# Designing a minibinder for a Bacteroidota SET domain-containing protein

Target: MGTLLEIIQSPLHGKGVFATRNITRGEQLVTSHMVLVHVNENLPEVLATLQFPWTEEYDAICISDAGSFFNHSSQPNAKVDERDFENLIQTFVAKTDILKGTEITIYYNDAFEDFVNNF

Starting binder: RLSRSVYAVAKDLMMRIDRLSKPQAERSIRILKKALEEGDTEDADAIRKFIEMLEEHMGIDLSFLRELLQ

Every structure and binding effect described here is predicted by computation, not measured.

## Helix 3 and the target's aromatic residues

Problem: Binder Phe50 rests against target Phe115. Is F50L predicted to bind less or more avidly than the starting design?

Solution: More avidly, so it becomes the working design. Leu50 keeps the contact, suggesting that a smaller aliphatic side chain fits better here.

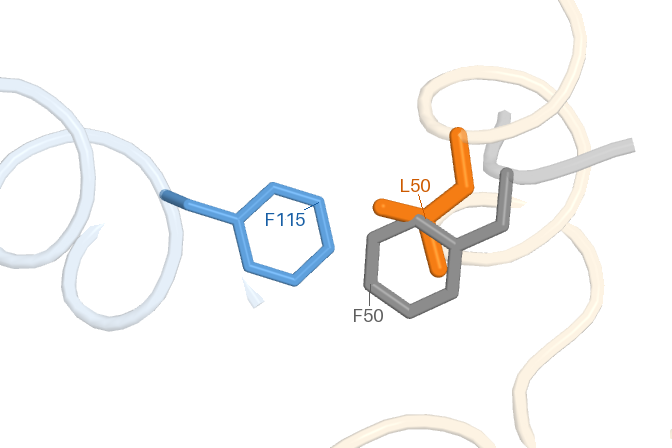
F50L beside target Phe115, with the old side chain gray, the new one orange and target residues blue. In every panel, a dashed line is a polar contact in that particular model; some don't hold up in repeat predictions, and the text doesn't count them.

Problem: Y7Q/A46M/K49W replaces Tyr7, which touches target His13 and Phe112, and Ala46 and Lys49, which touch target Phe115 and Phe119. Is predicted binding stronger or weaker?

Solution: Far weaker, with no reliable placement of the binder. Losing a ring or crowding helix 3 could be responsible.

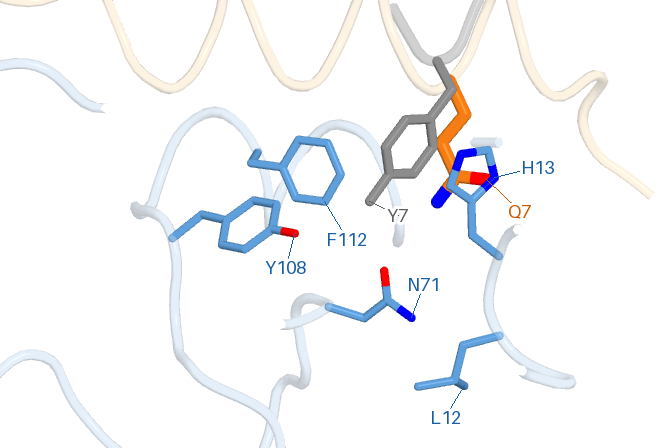
Y7Q with target His13, Tyr108 and Phe112.

## Around the target's Val39–Glu45 stretch

Problem: In the working design, Lys11 touches target Tyr108, Ser21 hydrogen-bonds to target Val39's backbone, and Arg30 grazes target Asn42. What verdict describes the predicted effect of K11Q/S21R/R30L?

Solution: Negligible. Gln11 hydrogen-bonds to target Tyr108 and reaches Phe112, but binder positions 21 and 24 lose hydrogen bonds and Leu30 has no steady partner. Gains and losses may cancel.

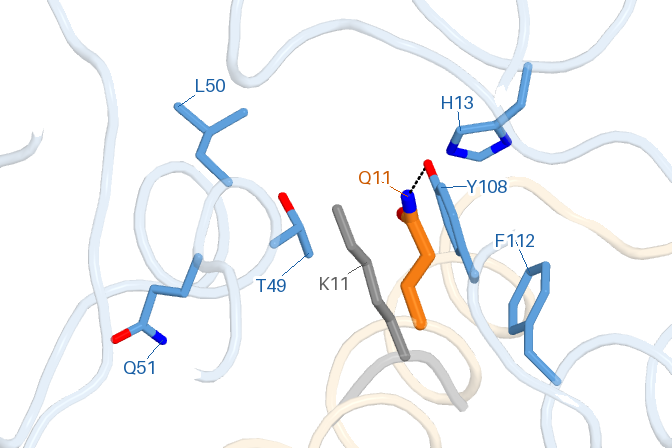
K11Q with target Thr49, Tyr108 and Phe112.

Problem: S5N/S21D/R27E changes Ser5, which lacks steady contact, Ser21, bonded to target Val39, and Arg27, against target Ala48. How is the modelled bound state affected?

Solution: It is essentially unaltered. Asp21 hydrogen-bonds to target Asn40 instead, Asn5 brushes target Glu45, and Glu27 disengages. One polar contact may substitute for another at this loop.

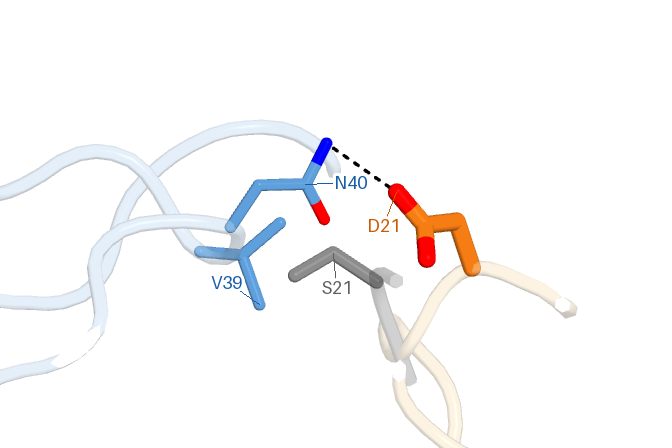
S21D with target Val39 and Asn40.

Problem: Binder Arg4 grazes target His13, Tyr7 meets target His13 and Phe112, and Arg27 meets target Ala48. Should we expect R4K/Y7P/R27H to bind less or more avidly?

Solution: Less avidly. The binder shifts: Lys4 reaches target Glu45, but Pro7 loses target Phe112 and His27 has no steady partner. Proline, lacking a backbone NH, may also distort helix 1.

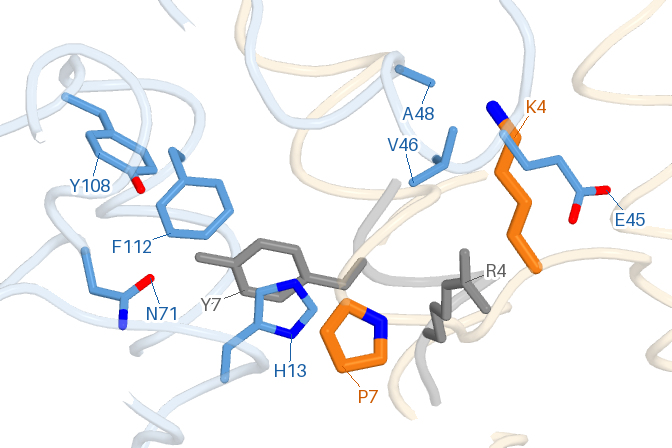
Y7P and R4K with target His13, Glu45 and Phe112.

Problem: Q24M/K34R/K49F alters Gln24, hydrogen-bonded to target Asp59, Lys34, without steady contact, and Lys49, against target Phe115 and Phe119. Is computed binding stronger or weaker?

Solution: Stronger, and all three mutations are carried forward. Phe49 lies against both target rings, and Arg34 forms a salt bridge with target Glu45. Met24 lets go of target Asp59, which gains a salt bridge from binder Arg19. Aromatic packing and charge pairing may both help.

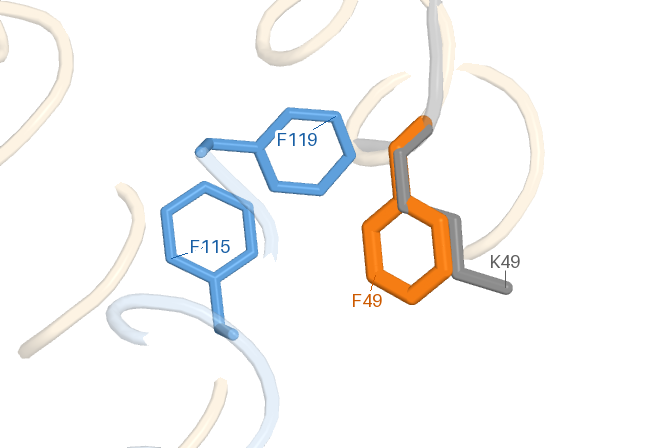
K49F with target Phe115 and Phe119.

## Target Phe119 and the Pro53–Tyr108 patch

Problem: Binder Asp45 lies against target Phe119. What is the predicted consequence of D45S?

Solution: Negligible. Ser45 keeps the contact, so the negative charge seems dispensable. The working design retains aspartate.

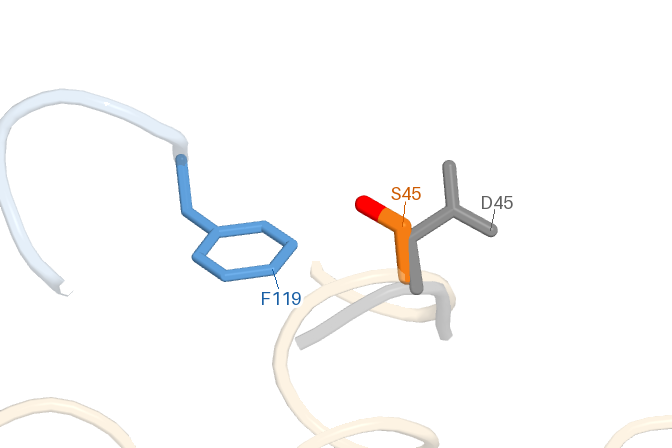
D45S with target Phe119.

Problem: Binder Arg4 skims target His13, Met15 touches target Pro53 and Tyr108, and Arg27 touches target Glu45 and Ala48. What does R4K/M15L/R27K do to the modelled bound state?

Solution: It is stabilised, making this the working design. The binder shifts, Leu15 adds target Asn109, and Lys27 hydrogen-bonds to target Glu41's backbone. Binder Lys4 and Ser5 engage target Glu45, while binder Ala8 reaches target Ala48. Helix 1 may sit better, though no single mutation can take the credit.

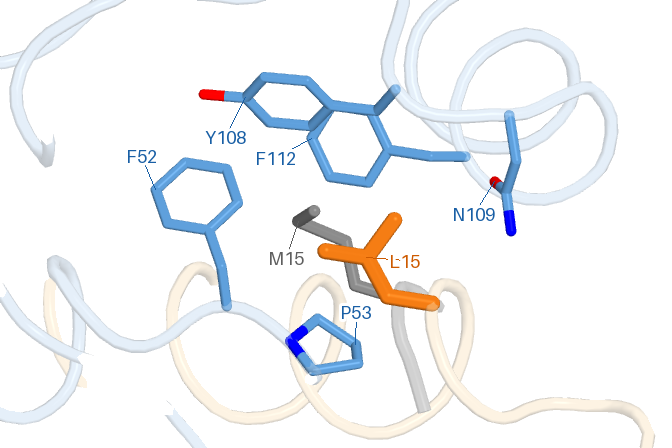
M15L with target Pro53, Tyr108 and Asn109.

Problem: Y7H/L15F/P23E replaces Tyr7, against target His13 and Phe112, Leu15, against target Pro53, Tyr108 and Asn109, and Pro23, against target Asn40. Is it predicted to bind less or more avidly?

Solution: Much less avidly. His7 gains a hydrogen bond to target His13 and Phe15 adds target Phe52, yet binder residues 4, 5 and 8 lose their hold on target Glu45 and Ala48. The larger ring at 15 might unseat helix 1.

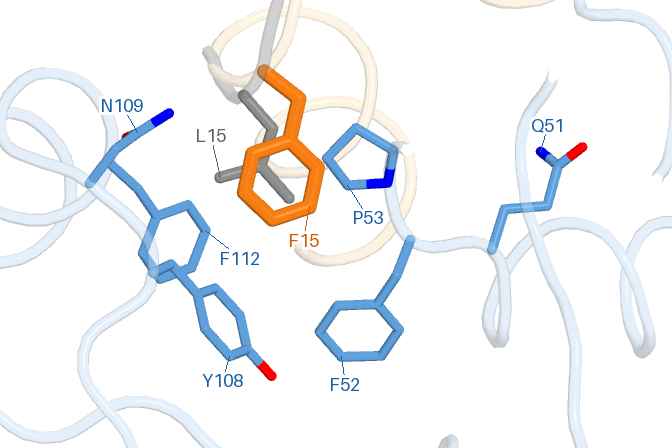
L15F with target Phe52, Pro53, Tyr108 and Asn109.

Problem: L15F/R30Q/D45Y changes Leu15 in that same patch, Arg30, hydrogen-bonded to target Asn42, and Asp45, beside target Phe119. Is expected binding stronger or weaker?

Solution: Far weaker. Phe15 loses target Asn109, Gln30 disengages, and Tyr45 stays beside target Phe119. The same early helix 1 contacts disappear. Phe15 is a shared suspect, but neither variant isolates it.

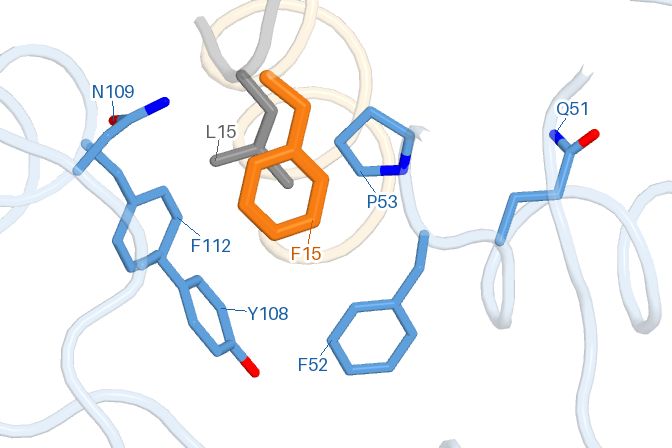
L15F with target Pro53, Tyr108 and Asn109.

## Helix 1 and its neighbours

Problem: Binder Lys11 hydrogen-bonds to the backbone of target Thr49 and Gln51 and touches Phe52, Tyr108 and Phe112. Binder Pro23 meets target Asn40, and Ala46 meets target Phe119. Which word sums up the predicted effect of K11A/P23I/A46G?

Solution: Collapse. Binding is predicted to be far weaker, with no trustworthy arrangement. Alanine cannot replace lysine's reach or hydrogen bonds, and glycine may loosen helix 3.

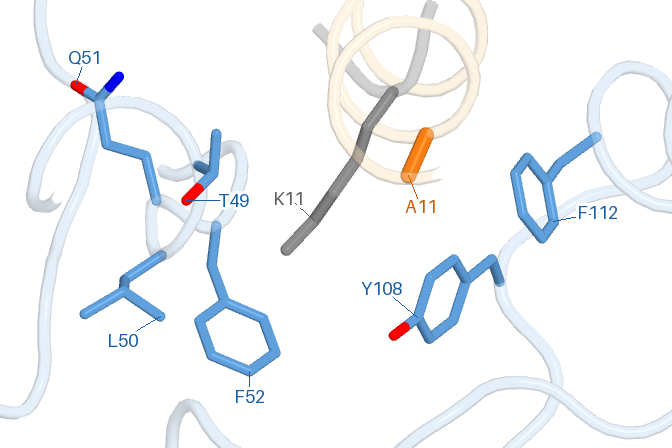
K11A with target Thr49, Gln51, Phe52, Tyr108 and Phe112.

Problem: M14A/L15M/T41P changes Met14, against target Ala111, Phe112 and Phe115, Leu15, in the target's Pro53–Tyr108 patch, and Thr41, without steady contact. How does the modelled bound state respond?

Solution: It is greatly destabilised. The binder moves, Ala14 loses target Phe115, and Met15 trades target Asn109 for Phe52. The early helix 1 contacts go again. Shortening residue 14 plausibly leaves a hydrophobic gap, though Pro41, still out of contact, could also alter its loop.

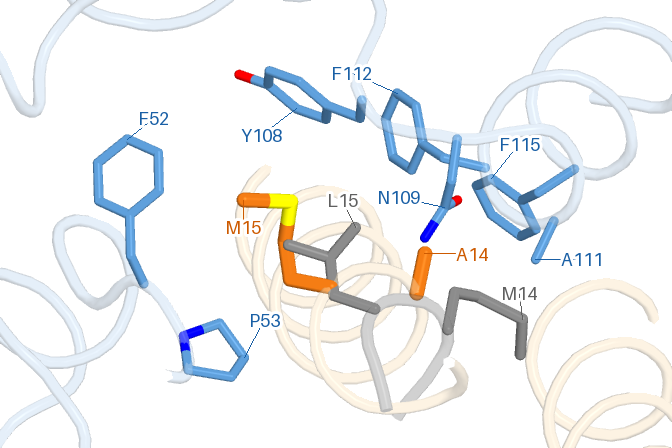
L15M and M14A with target Pro53, Tyr108, Phe112 and Phe115.

Problem: Binder Lys33 has no steady target partner. Is K33R predicted to bind less or more avidly?

Solution: Much less avidly. Arg33 has no partner either, so its contacts do not explain the result. Binder residues 4, 5 and 8 again release target Glu45 and Ala48. This grip seems fragile, which cautions against blaming its earlier losses on particular side chains.

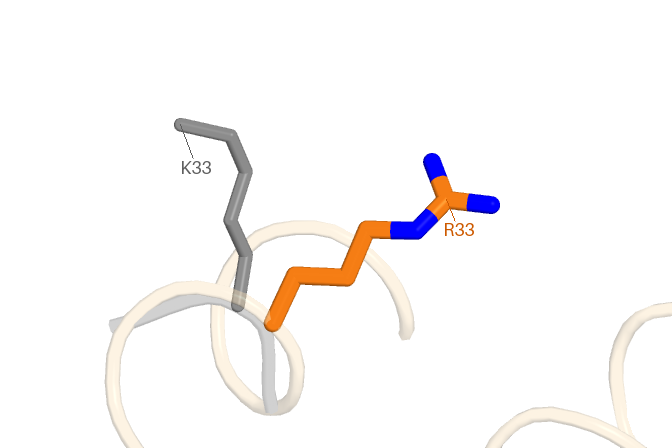
K33R, with the old binder overlaid on the new pose and no target residue near enough to draw.

Problem: R1V/R16F/F49L replaces Arg1, grazing target Pro11, Phe49, against target Phe115 and Phe119, and Arg16. The last touches target Val39 and Pro53, forms a salt bridge with Asp59 and hydrogen-bonds to the backbone of Thr55, Glu56 and Tyr58. Is predicted binding stronger or weaker?

Solution: Far weaker. Val1 brushes target His13 and Leu49 keeps both rings, but Phe16 retains only target Pro53. Losing arginine's polar network is the likeliest cause.

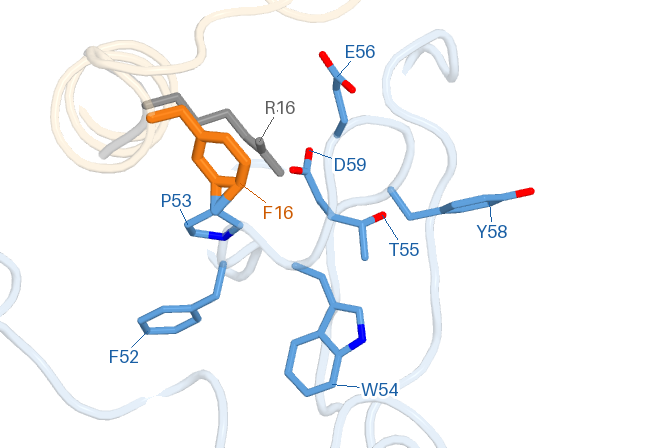
R16F with target Pro53, Thr55, Glu56, Tyr58 and Asp59.

Problem: Binder Lys4 touches target Glu45, Tyr7 touches target His13 and Phe112, and Leu15 touches target Pro53, Tyr108 and Asn109. What is the computed consequence of K4E/Y7Q/L15K?

Solution: Decline. It is steep, and the binder's position becomes uncertain. Glu4 may repel target Glu45, Gln7 lacks a ring, and Lys15 would bring charge into a largely nonpolar patch.

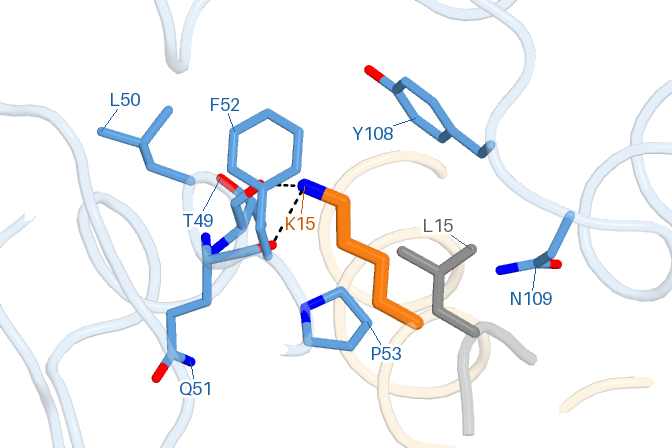
L15K with target Phe52, Pro53 and Tyr108.

## Contacts at target Thr49 and Phe119

Problem: Binder Ala8 sits against target Ala48 and Thr49. How would you characterise the impact of A8I on the modelled bound state?

Solution: It is destabilised. Ile8 keeps only target Thr49, while binder Ser5 and Lys11 lose hydrogen bonds to target Glu45 and Gln51, respectively. The branched side chain probably props the helix away.

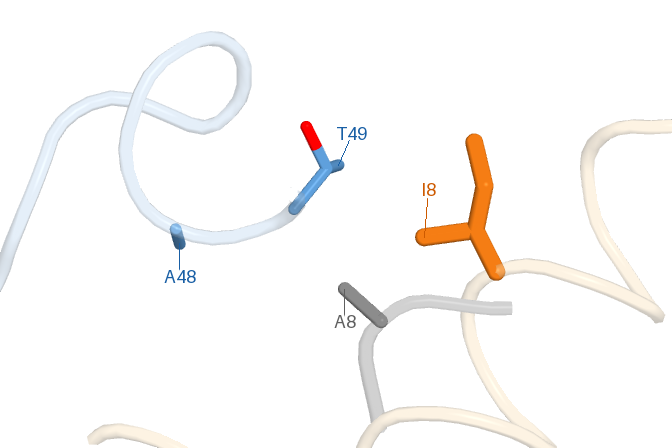
A8I with target Ala48 and Thr49.

Problem: Binder Asp45 touches target Phe119. Is D45P expected to bind less or more avidly?

Solution: About equally avidly, so the working design stands. Pro45 preserves the contact, again suggesting that the charge matters little.

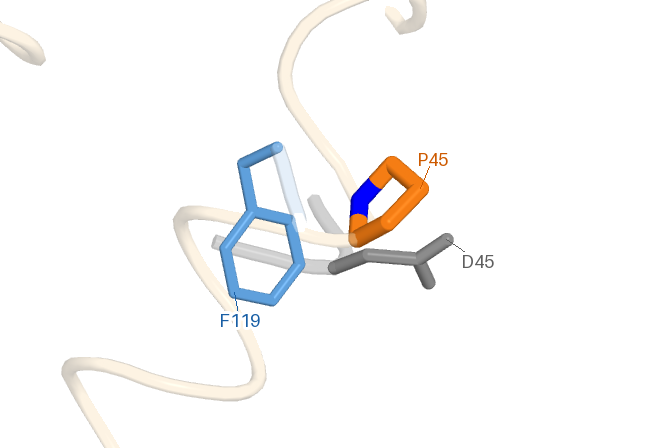
D45P with target Phe119.

## The whole interface

The best design carries R4K/M15L/Q24M/R27K/K34R/K49F/F50L. It is predicted to bind far better than the starting binder, through a confidently modelled interface.

Final binder: RLSKSVYAVAKDLMLRIDRLSKPMAEKSIRILKRALEEGDTEDADAIRFLIEMLEEHMGIDLSFLRELLQ

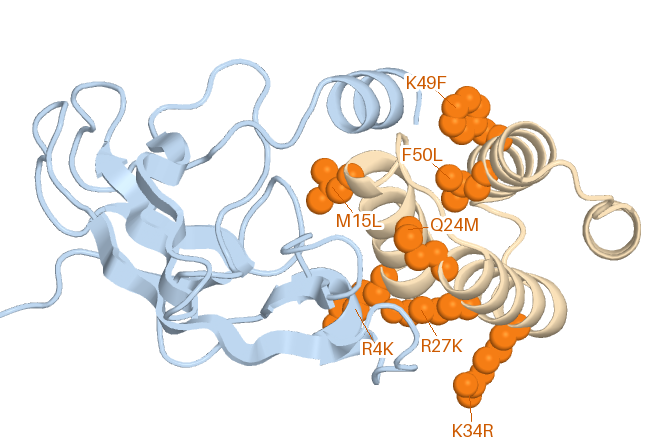
The final complex, with the target pale blue, the binder pale orange and the changed side chains as orange spheres.

The predictions favor hydrophobic cover for the target's aromatic residues: binder Tyr7 and Met14 at target Phe112, binder Phe49 and Leu50 at target Phe115, and binder Leu15 at target Pro53 and Tyr108. They also favor long, positive side chains at binder positions 11 and 16, where lysine reaches the target's backbone at Thr49 and Gln51, and arginine binds its Thr55–Asp59 stretch. Binder position 8 does better small, keeping helix 1 close to target Glu45 and Ala48, whereas position 45 accepts aspartate, serine or proline.

The modelled results argue against bulk at binder position 8. More tentatively, because these mutations came in groups, they discourage replacing Tyr7, shortening residues 11 or 14, removing Arg16, or putting phenylalanine or lysine at 15. Even a conservative change away from the interface can weaken predicted binding.